Fitting a minibinder to ribonuclease VapC

How can a small protein cover an oily patch while also accommodating the charges around it? That is the problem at this site on ribonuclease VapC from a Candidatus Saccharibacteria bacterium, where isoleucine, methionine and aromatic side chains lie among lysine, arginine and aspartate. All structures and binding effects here are computed, and none has been tested by experiment.

Target sequence: MMLLDTNAYTAIMLNKPQVVELIKSAHEIMLPIPVIAELKQGFILGSQLQRNEQYFADFLSQQHVIIANPVLETARISADISSYCRKRGRVLSHNDLWIAALAIEHDTRLVTYDRDFMALSDRLGDKLVLLDD

Starting binder, 93 residues: SVEEEVAELDRRLPERERFIFRNFAGSPALRDALSSYADAVERLESGVDPDDPALRAEIRDLYGGPGLLTLIFAMQLAIAIDQHRDARAAARQ

Backbone model:
């Protein structure tokens, strides 16, 4: 199971080697609702709204792609993560807190280019997969 | 043999895309999906109309394929079709 942030999804569209290597060994992809919201906003602000919406709709139709919805337990985990980071002098954005909380809730790898998640490196261990291509 | 089939598929793709196959021990169904993707790209590059319904049907078949890797092939084919459509539109200007 691999849970994607916004840039990791874009990396799939761009055929980036690192995320493709992860997909070879993965059985399922999980997309958090906050990530979907960011993608939708980016599509509206960009010049290829209709095409990007169609690519994304087709991606979501694949049976091994799962949407992760926040619930009350997600909110509790998000608050725990926020406290953990603040004790270490770090602040994550609201979206990053929700993304990380969903990754923890579902015990999935978090696949991201965002090094801000290093604030959770001890908490996530080898479940934090940082891309750099 | 499987090794010969993989080697042939590897030769058909641009060097930039060959990383997809390296260390690939995929099932026959994955190799068939990859072959179908390569066939569709070759038809598109040989001048098939990017609006050809057969290309769109191929995208649908790739998305219905086994495993997550065929999702990449389907996305790349959809993007390639749009790129060829744009190139044709620019040439007509």
């Amino acid at each position: 199971m691999m849970l994607l942030d916004t840039n990791a999804y874009t990396a799939i569209m761009l055929n980036k080697p690192q995320v493709v290597e992860l997909i070879k060994s993965a059985h399922e992809i999980m997309l958090p609702i906050p990530v979907i919201a960011e993608l939708k906003q980016g599509f509206i602000l960009g010049s290829q709204l209709q095409r990007n919406e169609q690519y994304f709709a087709d991606f979501l139709s694949q049976q091994h792609v799962i949407i992760a919805n926040p619930v009350l337990e997600t909110a509790r985990i998000s608050a725990d993560i926020s406290s953990y980071c603040r004790k270490r002098g770090r602040v994550l954005s609201h979206n990053d807190l929700w993304i990380a909380a969903l990754a923890i809730e579902h015990d999935t790898r978090l696949v991201t280019y965002d090094r801000d998640f290093m604030a959770l490196s001890d908490r996530l261990g080898d479940k934090l997969v940082l891309l750099d291509d | 043999s499987v090794e010969e089939e993989v080697a042939e598929l590897d030769r058909r793709l641009p060097e930039r895309e060959r990383f997809i196959f390296r260390n690939f021990a995929g099932s026959p169904a994955l190799r068939d999906a990859l072959s179908s993707y390569a066939d569709a790209v070759e038809r598109l590059e040989s001048g098939v109309d990017p609006d050809d319904p057969a290309l769109r049907a191929e995208i649908r078949d790739l998305y219905g394929g086994p495993g997550l890797l065929t999702l990449i092939f389907a996305m790349q084919l959809a993007i390639a079709i749009d790129q060829h459509r744009d190139a044709r539109a620019a040439a007509r200007q």

The binder meets the target mostly through its fifth helix, with help from the second and fourth. Every replacement is in the binder, and each mutant is compared with the baseline, the best design so far.

What happens with F19L, G67K and L71D? Prediction: binding is much weaker, with no reliable pose. In the second helix, F19 rests on target N15, K16, P17 and V20, while loop residue G67 only grazes the target. L71, in the fifth helix, lies against target F59 and Q62. A carboxylate beside that phenyl ring may be costly, though the replacements cannot be judged separately.

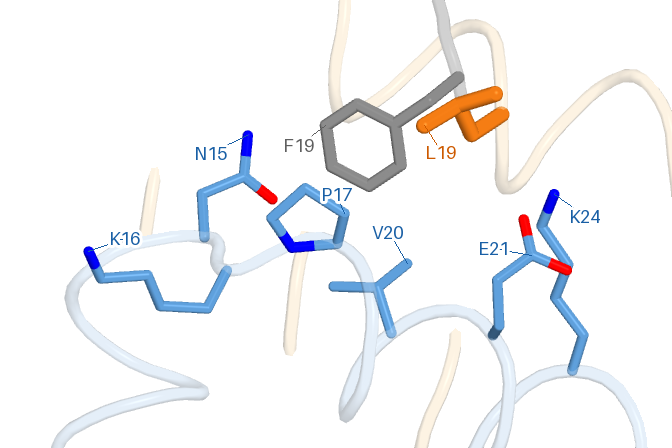
F19L laid onto the baseline pose near target N15, P17 and V20, with the old side chain gray, the new one orange and target residues blue. The close-ups each come from a single predicted structure, whose polar contacts are dashed; the text goes by what most predictions agree on, which may be fewer bonds.

How do Y63G, G67E and I79Y fare? Prediction: affinity is about the same, and the baseline stays. Glycine gives up the contact of fourth-helix Y63 with target D58. I79 touches target M13 and Y55, whereas tyrosine only brushes Y55. Binder I72 and M75 lose nonpolar contacts too, but new interactions, including a salt bridge from binder R56 to target D58, may compensate.

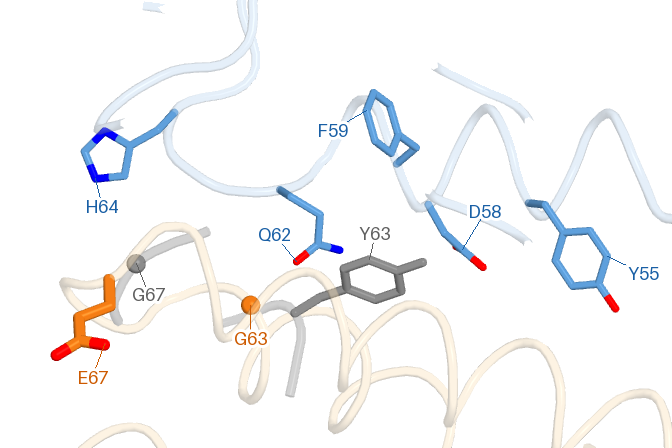
Y63G and G67E near target D58, Q62 and H64.

What about L68I, L69Y and D86F, all in the fifth helix? Prediction: the mutant binds far worse and cannot be placed with confidence. L68 nestles among target I23, A26, H27, E28, I29 and H64, and L69 meets target I23 and K24. Reshaping both may spoil the fit, while phenylalanine cannot keep the salt bridge from D86 to target R51.

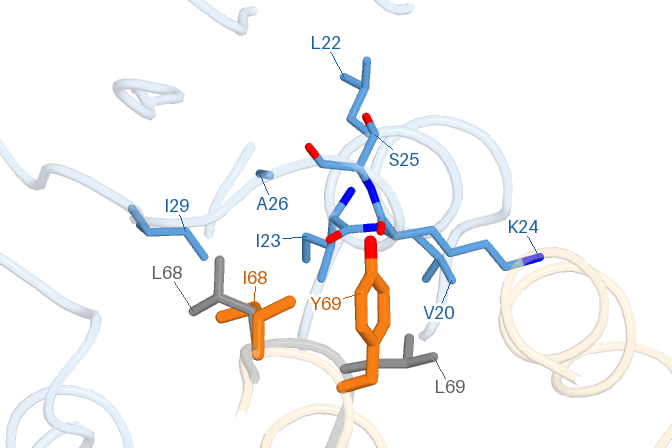
L68I and L69Y laid onto the baseline pose near target I23, K24 and I29.

What follows from I72M, A78G and D86N? Prediction: affinity is far lower, and the pose is uncertain. Along the fifth helix, I72 covers target V20 and I23, and A78 touches target Y55. Glycine removes that methyl group and may loosen the helix, while asparagine lacks the charge that pairs with target R51.

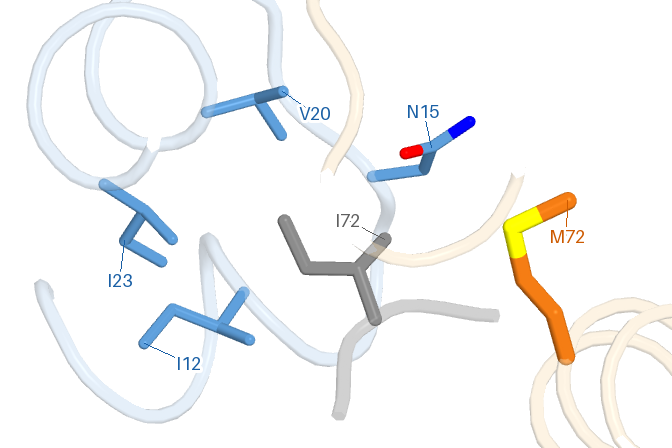
I72M laid onto the baseline pose near target V20 and I23.

How does the binder respond to F19A, L68V and D82K? Prediction: it binds much worse, without a dependable pose. Alanine and valine shrink two well-engaged hydrophobic side chains. D82, in the fifth helix, forms a salt bridge with target R51 and a hydrogen bond with target Y55, so lysine would plausibly turn attraction into repulsion.

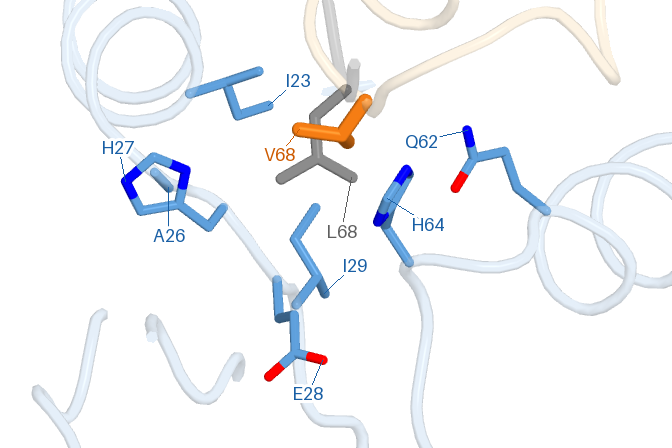
L68V laid onto the baseline pose near target I23, I29 and H64.

What do F21L, L71I and R85I do? Prediction: binding is far weaker, and no trustworthy pose emerges. Second-helix F21 hardly reaches target K24, position 71 stays hydrophobic, and replacing fifth-helix R85 removes a like charge near target R51. These contacts do not explain the loss.

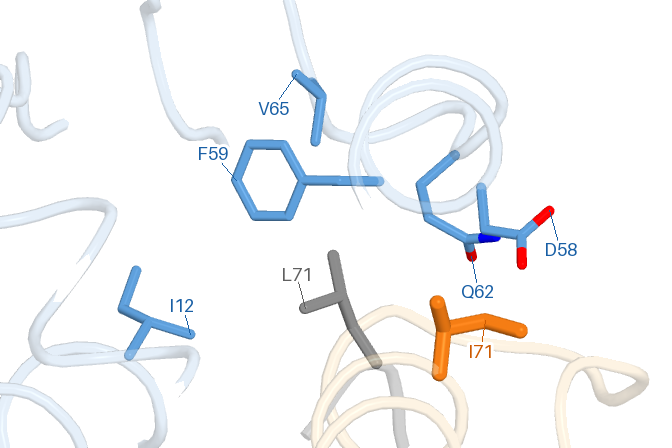
L71I near target F59 and Q62.

And Y63L, L71I and F73L? Prediction: affinity is much higher, and this mutant becomes the baseline. L63 keeps the contact with target D58, and I71 those with target F59 and Q62. Fifth-helix position 73 has no lasting target contact before or after. Binder R56 gains a salt bridge to target D58, and binder M75 now reaches D58 but leaves target Y9 and I12. Binder I72 loses target I23. A subtle reseating may be responsible, but no single replacement can take credit. L71I evidently does not settle the outcome alone, since the previous mutant also carries it.

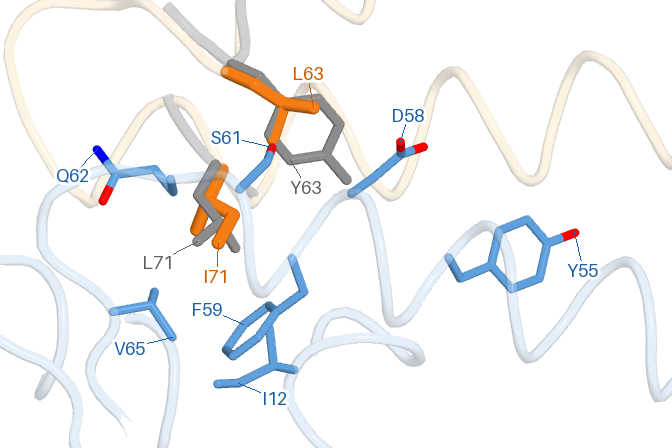
L71I and Y63L near target D58, F59 and Q62.

What comes of L34F, G67E and I79M? Prediction: binding is stronger, and all three replacements join the baseline. Position 34, in the third helix, makes no sustained target contact. I79 now touches only target Y55, whereas flexible methionine also reaches target M13, which may improve the fit. E67 loses glycine's backbone hydrogen bond to target Q62, but nearby binder G65 and P66 gain backbone hydrogen bonds to target Q63 and H64, and binder L68 regains target I23.

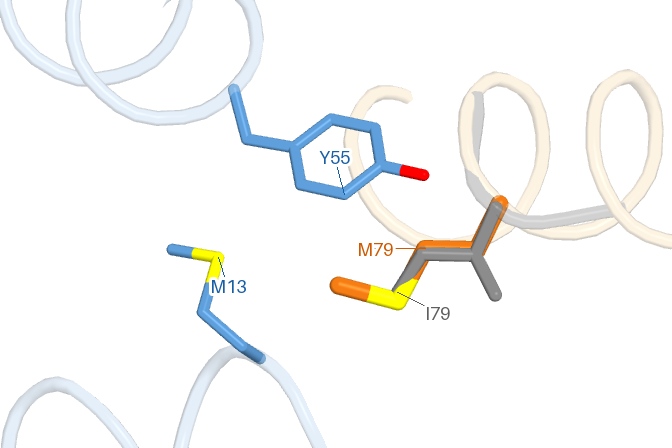
I79M beside target M13 and Y55.

What is the effect of V2E, F19R and D32E? Prediction: the mutant binds far worse. Positions 2 and 32, in the first and third helices, have no steady contact with the target in either form. F19 lies against target P17, and arginine loses that contact. This makes F19R the likeliest cause, as an aromatic face suits proline's nonpolar ring.

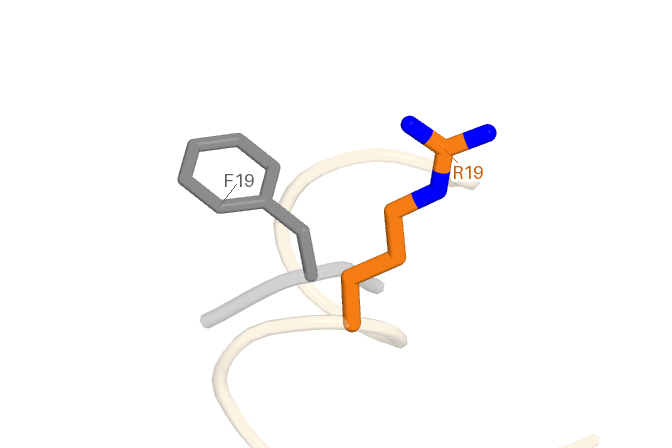
F19R, with the old binder laid onto the new pose and no target residue close enough to draw.

How about D10L, F19R and G64Q? Prediction: affinity is much lower, with no credible pose. First-helix D10 has no persistent target contact, and fourth-helix G64 only skims target Q63. Losing the ring against target P17 is again a suspect, although glutamine could also restrict a backbone that glycine leaves flexible.

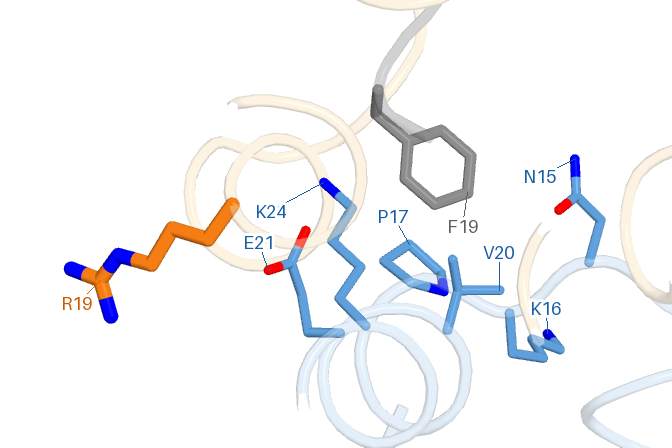
F19R laid onto the baseline pose near target K16, P17 and V20.

Where do F19R, G64Q and A89E lead? Prediction: binding is far weaker. R19 does not hold target P17, Q64 brushes target K40 instead of Q63, and fifth-helix position 89 remains out of contact. Binder L68 and L69 also lose target H64 and K24, respectively, suggesting that the disturbance spreads.

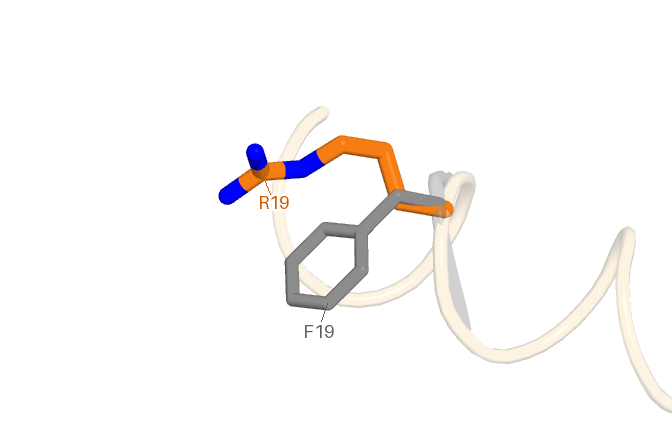
F19R, with the old binder laid onto the new pose and no target residue within drawing range.

What results from E17D, M75Q and Q76E? Prediction: the mutant binds much worse and adopts a different pose. Second-helix position 17 loses its faint touch on target N15. In the fifth helix, M75 lies against target M13, D58 and F59, while Q76 meets target N15 and hydrogen-bonds to the M13 backbone. Afterward, Q75 touches target T10 and E76 hydrogen-bonds to target S47. Making position 75 polar and exchanging an amide for a charge at 76 probably undermine the original seating.

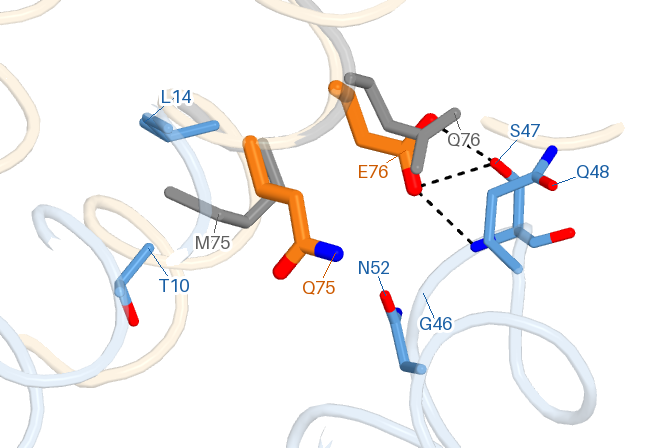
Q76E and M75Q near target T10 and S47, with the old binder laid onto the new pose.

What happens with I20Q, D82Y and D86W? Prediction: affinity is far lower, and the placement is unreliable. Second-helix I20 only lightly touches target N15, V20 and K24. The aromatic replacements remove both salt bridges to target R51, and their extra surface apparently cannot substitute for the charges.

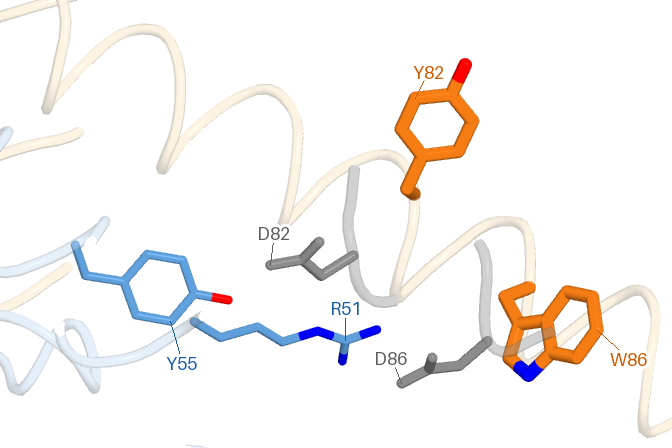
D82Y and D86W laid onto the baseline pose near target R51 and Y55.

How do F19R, L63R and I71L perform? Prediction: binding is much weaker, with the pose unresolved. L63 touches target D58, but an arginine that might pair with that acid does not save this mutant. Position 71, beside target F59 and Q62, returns to the leucine that the starting pose accommodates. F19R, present in other weak mutants, remains the leading suspect.

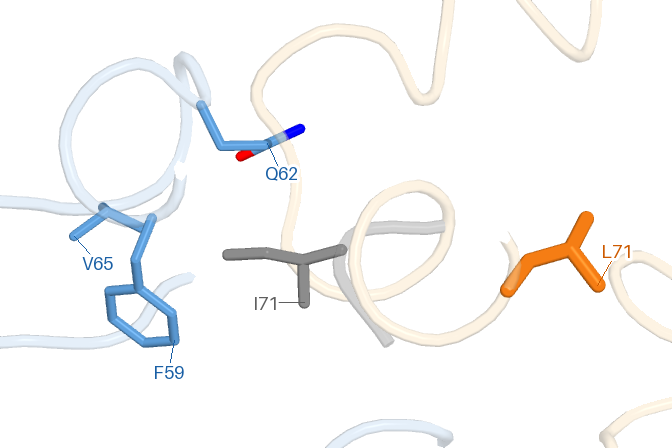
I71L laid onto the baseline pose near target F59, Q62 and V65.

What do L68I, L69M and D82L bring? Prediction: the mutant binds far worse and has no convincing pose. Positions 68 and 69 stay hydrophobic around target I23, though their shapes change. Leucine at 82 can form neither the salt bridge to target R51 nor the hydrogen bond to target Y55. Either disturbance could account for the loss.

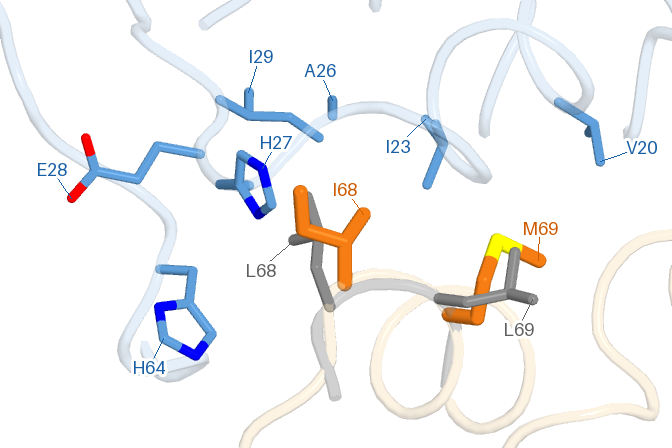
L68I and L69M laid onto the baseline pose near target I23, I29 and H64.

What about L69K, I72A and R85F? Prediction: affinity is much lower, and the pose is doubtful. Lysine puts a positive charge where L69 meets target I23 and K24, and alanine removes much of the side chain covering target V20 and I23. Any relief from removing R85 near target R51 seems insufficient.

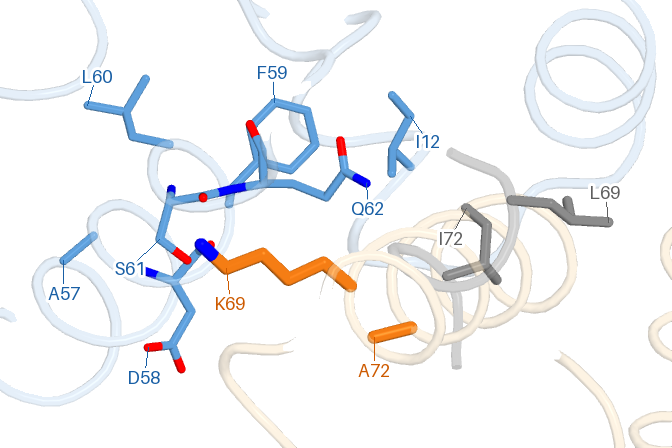
I72A and L69K laid onto the baseline pose, with target I12, D58, F59 and Q62 among the residues drawn.

The best design carries L34F, Y63L, G67E, L71I, F73L and I79M. It is predicted to bind far better than the start, with a confidently modeled interface.

Final binder: SVEEEVAELDRRLPERERFIFRNFAGSPALRDAFSSYADAVERLESGVDPDDPALRAEIRDLLGGPELLTIILAMQLAMAIDQHRDARAAARQ

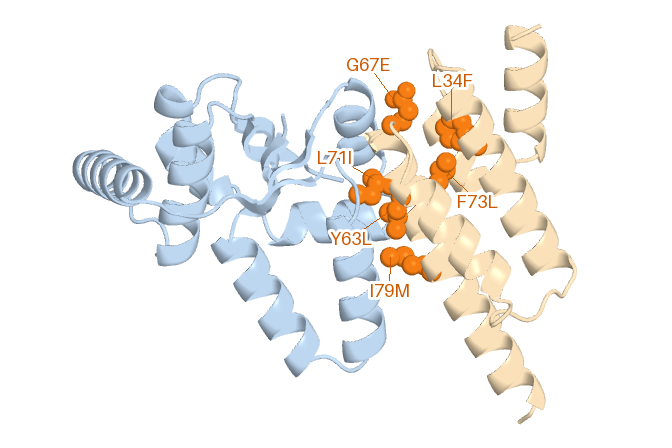
The final complex, with the target pale blue, the binder pale orange and side chains that differ from the start as orange spheres.

Because replacements come in groups, advice on any one position is an inference. The predictions favor a hydrophobic face on the binder's fifth helix: leucines at 68 and 69 around target I23, isoleucines at 71 and 72 against target F59 and V20, respectively, methionines at 75 and 79 over target M13, and alanine at 78 against target Y55. Outside that helix, they favor binder F19 on target P17 and binder L63 beside target D58.

The favored polar contacts join binder Q76 to the target M13 backbone, binder D82 and D86 to target R51, binder R56 to target D58, and the binder's loop backbone to target Q63 and H64. The predictions argue against arginine at binder 19, against shrinking, reshaping or adding charge to the side chains at binder 68, 69 and 72, against polar groups at binder 71 and 75, and against removing either acid facing target R51.